Shaping a minibinder for a DUF1990 protein

The binder covers a largely hydrophobic stretch of helices, loops and strands, edged with charged side chains, on a DUF1990 domain-containing protein from Geobacteraceae. All structures and changes in binding described here are computed, not measured.

Target: MPEPRQHDLEISCQQILLPDASVYSVQWIDLPVSAAWQASPAFLLARYFKVVRRLTLGVVSPVMTPESVQFRVAGTRLALLAFSAPRFETAESAGAVHLGISGGILVQPGECDCGMFSILAAPGDGGVRVTVRLSDYCPLLLGSRNPSRLRKLCYGLTQSFFHKVVTVRYLASLYRELTGAKPHVAVKKVQVRQGADI

Starting binder, 88 residues: DEEEFDEDDEEEDSLYLLFQLPVILQFITGFDNEETLRRVPEYIKKMNDAIESNRPNLIAILELMYSETTNPKVKKVLAAMIAVVRRR

Computed backbone of the complex, before any changes:
Amino acid sequence: MPEPRQHDLEISCQQILLPDASVYSVQWIDLPVSAAWQASPAFLLARYFKVVRRLTLGVVSPVMTPESVQFRVAGTRLALLAFSAPRFETAESAGAVHLGISGGILVQPGECDCGMFSILAAPGDGGVRVTVRLSDYCPLLLGSRNPSRLRKLCYGLTQSFFHKVVTVRYLASLYRELTGAKPHVAVKKVQVRQGADI
Amino acid sequence: DEEEFDEDDEEEDSLYLLFQLPVILQFITGFDNEETLRRVPEYIKKMNDAIESNRPNLIAILELMYSETTNPKVKKVLAAMIAVVRRR
């Protein structure tokens, strides 16, 4: 019987602001080969929606239609974030789902409207790597392509923190569900791209 | 820089996450200048302190924000949050 605290799950994390004031965020875990067959992109996305719903106590409700995904405020049609319809990519050894950011009240209108939220499952050392990636996101709170130091602080305390916690809890719960293990979870900072930490 | 995420802390994380949203929305949609934005970190500190002390303070803070905002979208979010917090 292994003790949960003797086996750590490392969740790699980077969240940065690029010179054009867009946000790049990436987090991943490595799943063992025994769990890898369950990590289809559709499954991974469905579990992400469940975690968003759970962690926000139902206040944020993901709604999927044939043409869009919206993270709505429960009981309303107000979209905090809106995305294009999920685009699934499947290869023999890898899969992904991509949600293009199209709007919502958290998003800077008309700027960086090519933002992308992705969940990827790719071969890793000894199994499959599940990655959550947010790229080219331009949050309204940053205000411009040259955000002030104060706006950067406010974003870091709020939306950056929000995304990190949701995604870490998502990856940890995914690991627990697919492996049956309850490891001690540690978040390790990594550098995939150059940029200002937020 | 390693951070630990304990399963037993999930409810506290949910409260922290839940209360980030109205602070973001109130300052994004109602105010768009540096002086107004200086209050965001102070609000975050007040909300975090209230989470650690007890739930009645959280409801009072949300109701104060509801009374102060004129933006109908922010009011809808705050009303939904107050309803959720009261049911718990």

Replacements are always in the binder. Each mutant is compared with the parent, the best design up to that point.

Problem. In helix 1, S14 hydrogen-bonds to the target's L55 backbone, I24 meets target T158 and Q159, and I28 meets target L140. What do S14->D, I24->M and I28->F do together?

Solution. The mutant is predicted to bind worse. It has no reliable placement on the target, so neither contacts nor blame can be assigned.

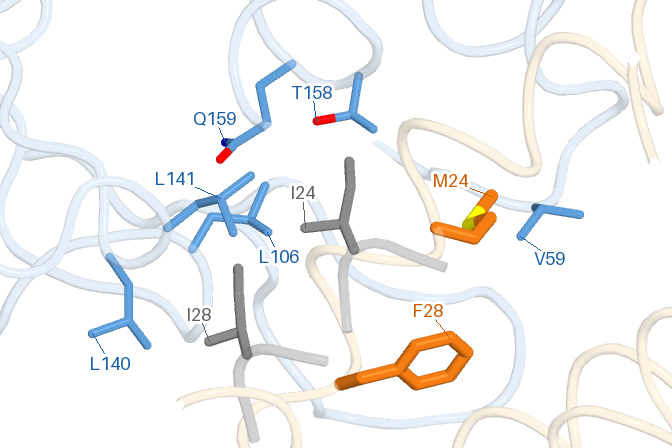
I24->M and I28->F on the parent's pose near target L140, T158 and Q159, with old side chains gray, new ones orange and target residues blue. The close-ups each come from a single predicted structure, whose polar contacts are dashed; only those that persist from model to model count as bonds in the text.

Problem. Binder E10, in helix 1, forms a salt bridge with target R54, while E34 in helix 2 grazes target S148 and L150. How do E10->L and E34->Y fare?

Solution. They score below the parent. Leucine keeps the packing on target L55 and R169 but can only lean on R54, and tyrosine adds little. The lost charge pair is a plausible cause.

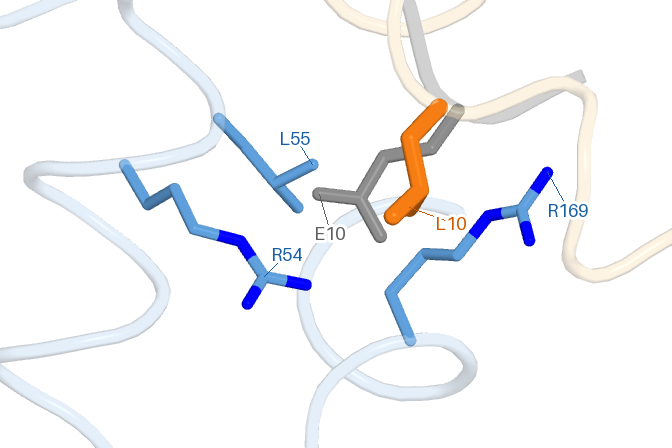
E10->L beside target R54, L55 and R169.

Problem. L25 in helix 1 rests on target L80 and I105. What follows from L25->E?

Solution. Predicted binding weakens. Glutamate only brushes I105, and its charge probably suits this greasy patch poorly.

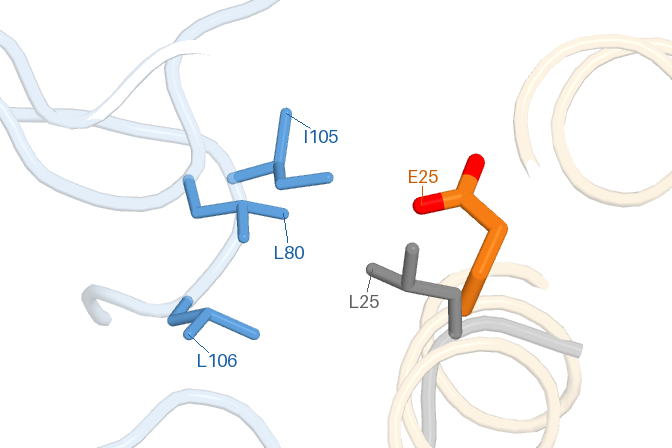
L25->E beside target L80, I105 and L106.

Problem. L21 in helix 1 contacts target L80, and P41 in helix 2 contacts target C154 and L157. What about L21->Q with P41->R?

Solution. The pair scores far below the parent, and its position on the target is uncertain. Both put polar groups against hydrophobic surface, so either could be responsible.

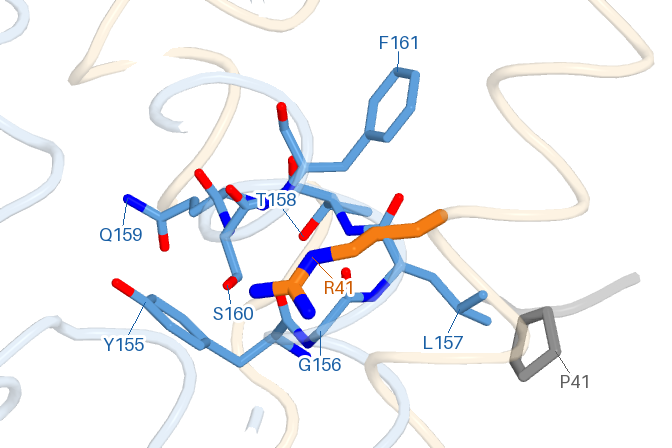
P41->R on the parent's pose near target L157, T158 and F161.

Problem. E4, in the N-terminal loop, skims target V185 and A186, and L18 in helix 1 touches target V59. What do E4->Y and L18->T bring?

Solution. This mutant is predicted to bind better and becomes the parent. Tyrosine lies against target R5 and A186, while threonine meets target L57 and V59 and hydrogen-bonds to the T56 backbone. The broader ring, the new bond or both may help.

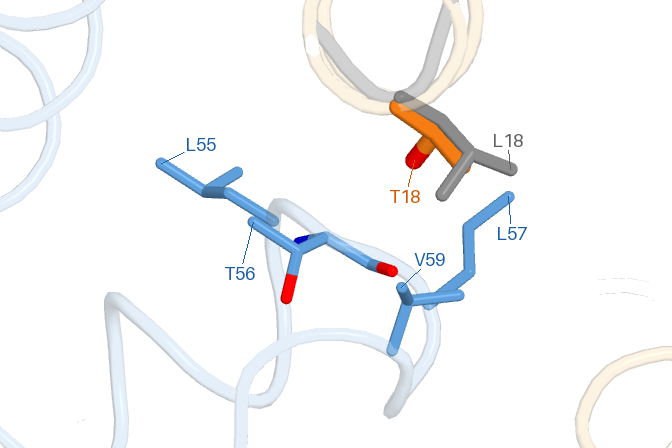
L18->T beside target T56, L57 and V59.

Problem. Neither I44 in helix 2 nor K73 in helix 4 holds a steady target contact in this parent. What happens with I44->M and K73->L?

Solution. The mutant scores above the parent, and both replacements are kept. Methionine reaches target T158, and leucine settles on target L78 and I105. Added hydrophobic packing is the likely benefit, though their shares are unknown.

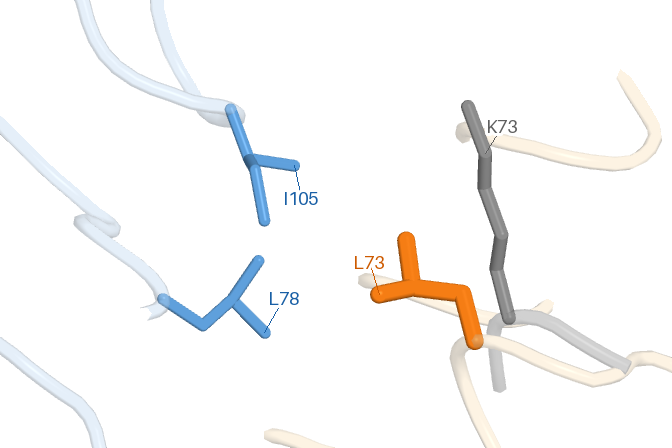
K73->L beside target L78 and I105.

Problem. A80 in helix 4 lies lightly against target V73, A74 and T76. How does A80->H compare?

Solution. It is predicted to bind worse. Histidine presses on target A74, while binder V84 loses target V59 and binder F31 loses target L141. The larger side chain may nudge the binder out of place.

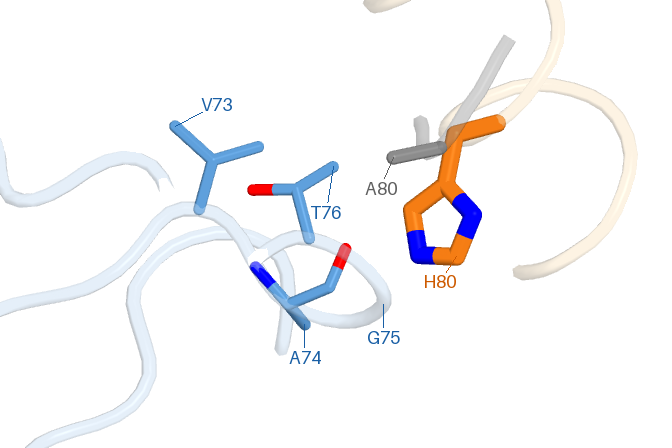
A80->H beside target V73, A74 and T76.

Problem. M44 touches target T158, and V84 in helix 4 sits on target G58 and V59. What do M44->H and V84->F change?

Solution. The mutant falls far below the parent in the predictions. Histidine gains a hydrogen bond to the target's L157 backbone, but phenylalanine only grazes target L57. The ring may be too bulky for valine's place, although neither replacement is tested alone.

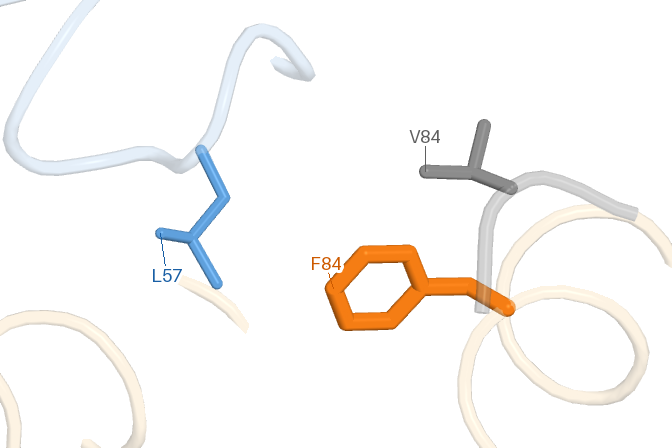
V84->F near target L57, with the parent laid onto the mutant's pose.

Problem. The backbone of loop residue D6 hydrogen-bonds to target R169, D13 in helix 1 forms a salt bridge with that arginine, and A80 skims target V73. What comes of D6->N, D13->N and A80->V?

Solution. Binding is predicted to be worse. N6 keeps the backbone bond, V80 packs against target V73, and N13 trades the salt bridge for a hydrogen bond. Lost charge or added bulk at position 80 could account for it.

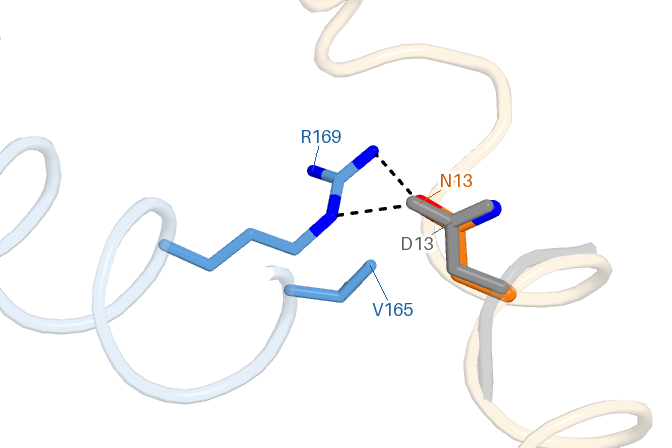
D13->N beside target V165 and R169.

Problem. Loop residue F5 nestles among target V165, V168, R169, V185 and V187, pairing its backbone with V185. What does F5->Y do?

Solution. It scores about level with the parent and is not kept. Tyrosine makes the same contacts, suggesting that the ring matters more than the hydroxyl.

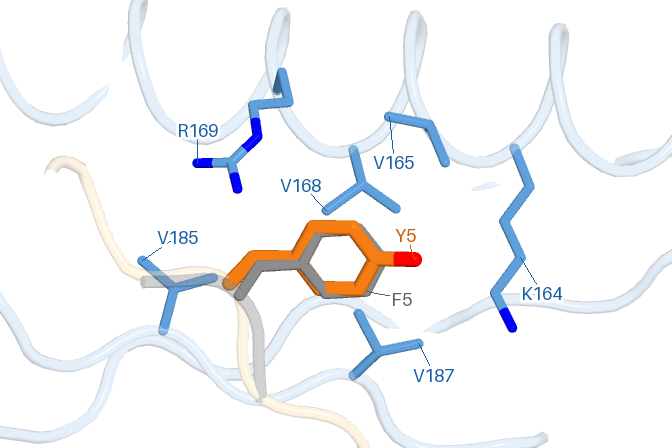
F5->Y among target V165, V168, R169, V185 and V187.

Problem. P22 in helix 1 and T36 in helix 2 have no lasting target contacts. What if F5->Y, in that same pocket, comes with P22->A and T36->S?

Solution. The trio is predicted to bind better and is carried forward. Y5 keeps its contacts, and A22 and S36 gain none, but salt bridges appear from binder E7 to target K182 and binder D32 to target R151. Since F5->Y alone is neutral, the other replacements probably contribute indirectly, perhaps because alanine suits a helix better than proline.

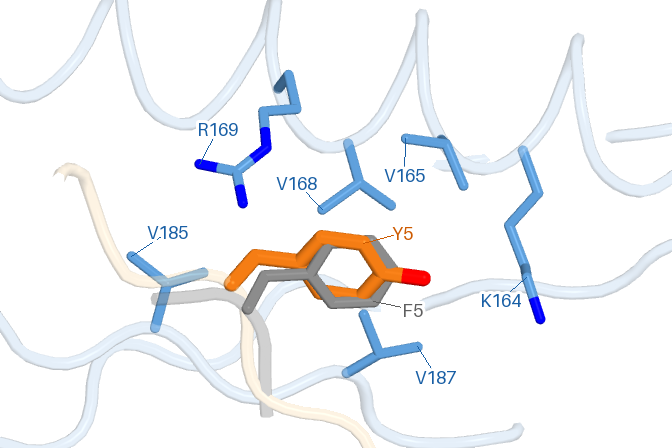
F5->Y beside target K164, V165, V168, R169, V185 and V187.

Problem. K76 in helix 4 lies along target V73 and hydrogen-bonds to the A74 backbone. What is the effect of K76->A?

Solution. The mutant scores below the parent. Alanine holds neither contact, presumably because it lacks lysine's reach and its amino group.

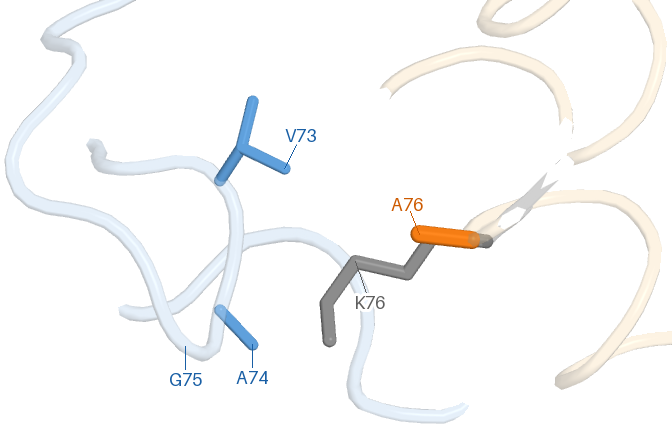
K76->A beside target V73, A74 and G75.

Problem. In helix 1, Y16 leans on target F161 and V23 brushes target T158. How do Y16->F and V23->P fare?

Solution. They are predicted to bind far worse. F16 still meets F161, but P23 makes no steady contact, and binder L37 and P41 lose packing on the target. Proline distorting the helix is the likelier cause, though it is not isolated.

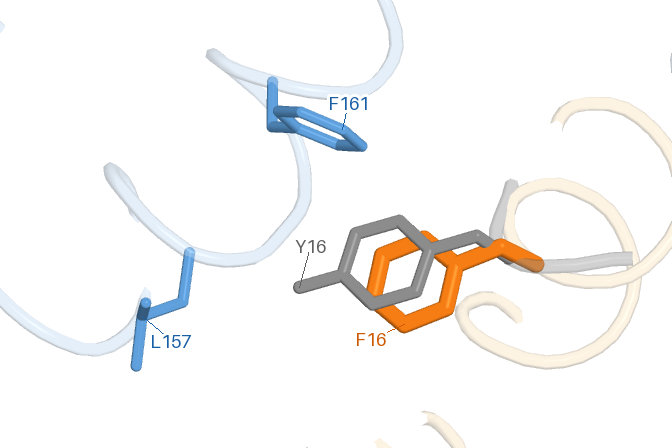
Y16->F beside target L157 and F161.

Problem. F27 in helix 1 contacts target L141, and L37 in helix 2 covers target L150, R151 and C154. What results from F27->H and L37->S?

Solution. This mutant ranks below the parent. Histidine keeps L141, serine retains only L150, and binder D32 loses its salt bridge to target R151. More polar side chains probably cover this patch less well.

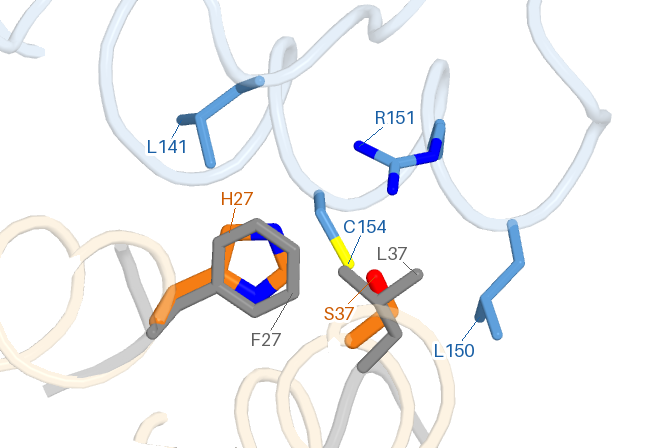
F27->H and L37->S beside target L141, L150, R151 and C154.

Problem. P41 now rests on target L153 and L157. What does P41->A do?

Solution. It scores above the parent and is kept. Alanine has no steady target contact, and binder L37 loses some, but binder F27 gains target C154 and T158, and binder I28 gains target L106. Removing proline may relax helix 2 and let helix 1 seat better.

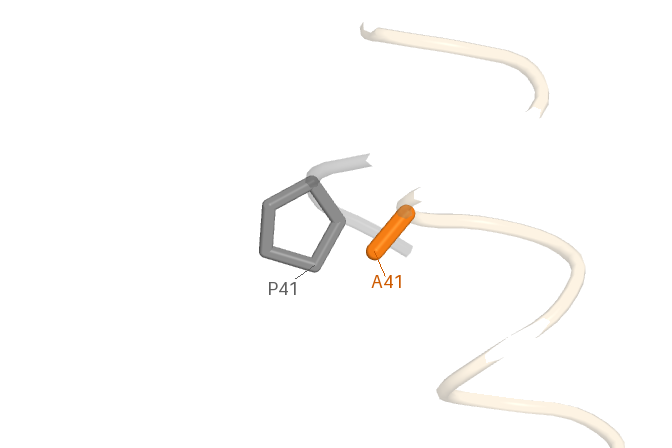
P41->A, with the parent laid onto the mutant's pose and no target residue near enough to draw.

Problem. Loop residue F31 touches target L141, L150, R151 and C154, A80 skims target V73, and the terminal R88 lies on target L57. What about F31->W, A80->L and R88->I?

Solution. Predicted binding is far worse. Binder L80 reaches target V59, but W31 and I88 lose steady contact, and binder L21 leaves target T56 and V60. Tryptophan may not fit where phenylalanine does, though any of these replacements could contribute.

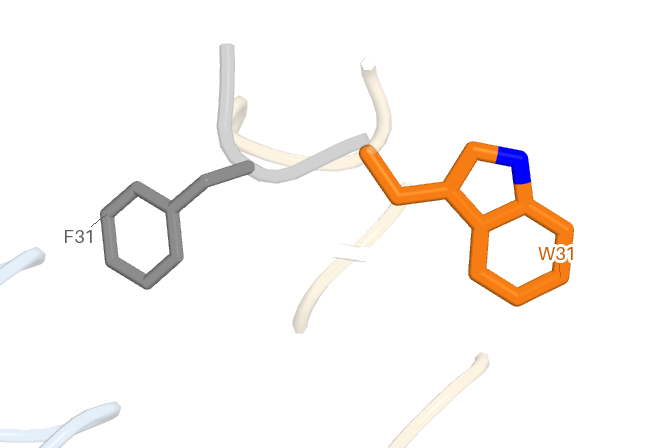
F31->W, with the parent laid onto the mutant's pose and no target residue near enough to draw.

The best design carries E4->Y, F5->Y, L18->T, P22->A, T36->S, P41->A, I44->M and K73->L. It is predicted to bind far better than the start, with a confidently modelled interface.

Final binder: DEEYYDEDDEEEDSLYLTFQLAVILQFITGFDNEESLRRVAEYMKKMNDAIESNRPNLIAILELMYSETTNPLVKKVLAAMIAVVRRR

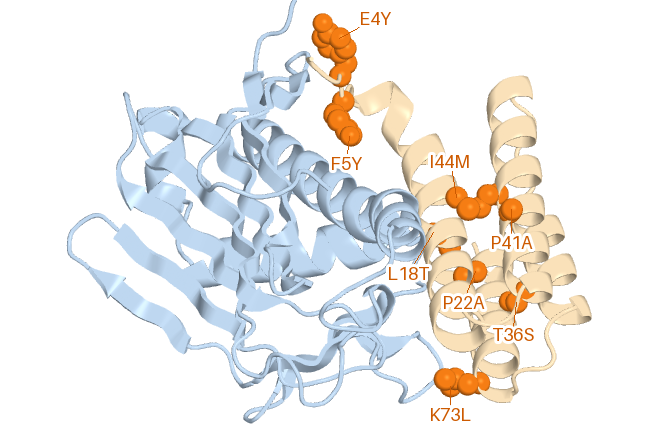
The final complex, with the target pale blue, the binder pale orange and side chains that differ from the start as orange spheres.

For this target, the predictions favor a hydrophobic face on helix 1 and the following loop. Binder L17 and L21 cover target F162, L25 meets target I105, and F27, I28 and F31 gather around target L141. The N-terminal loop suits an aromatic ring at position 5, with its backbone paired to target V185. Helix 4 adds nonpolar contacts through L73, V77, M81 and V84, and lysine is preferred to alanine at 76.

Around that core, the favored design keeps acidic residues at binder positions 7, 10, 13 and 32, facing target R54, R151, R169, R176 and K182. Its T18 bonds to the target's backbone, and it has alanine in place of proline at 22 and 41.

The predictions argue against a negative charge at 25 and against enlarging A80. With less certainty, because the replacements come in groups, they also disfavor proline at 23, larger rings at 31 and 84, polar residues at 21, 27 and 37, and loss of charge at 10 and 13.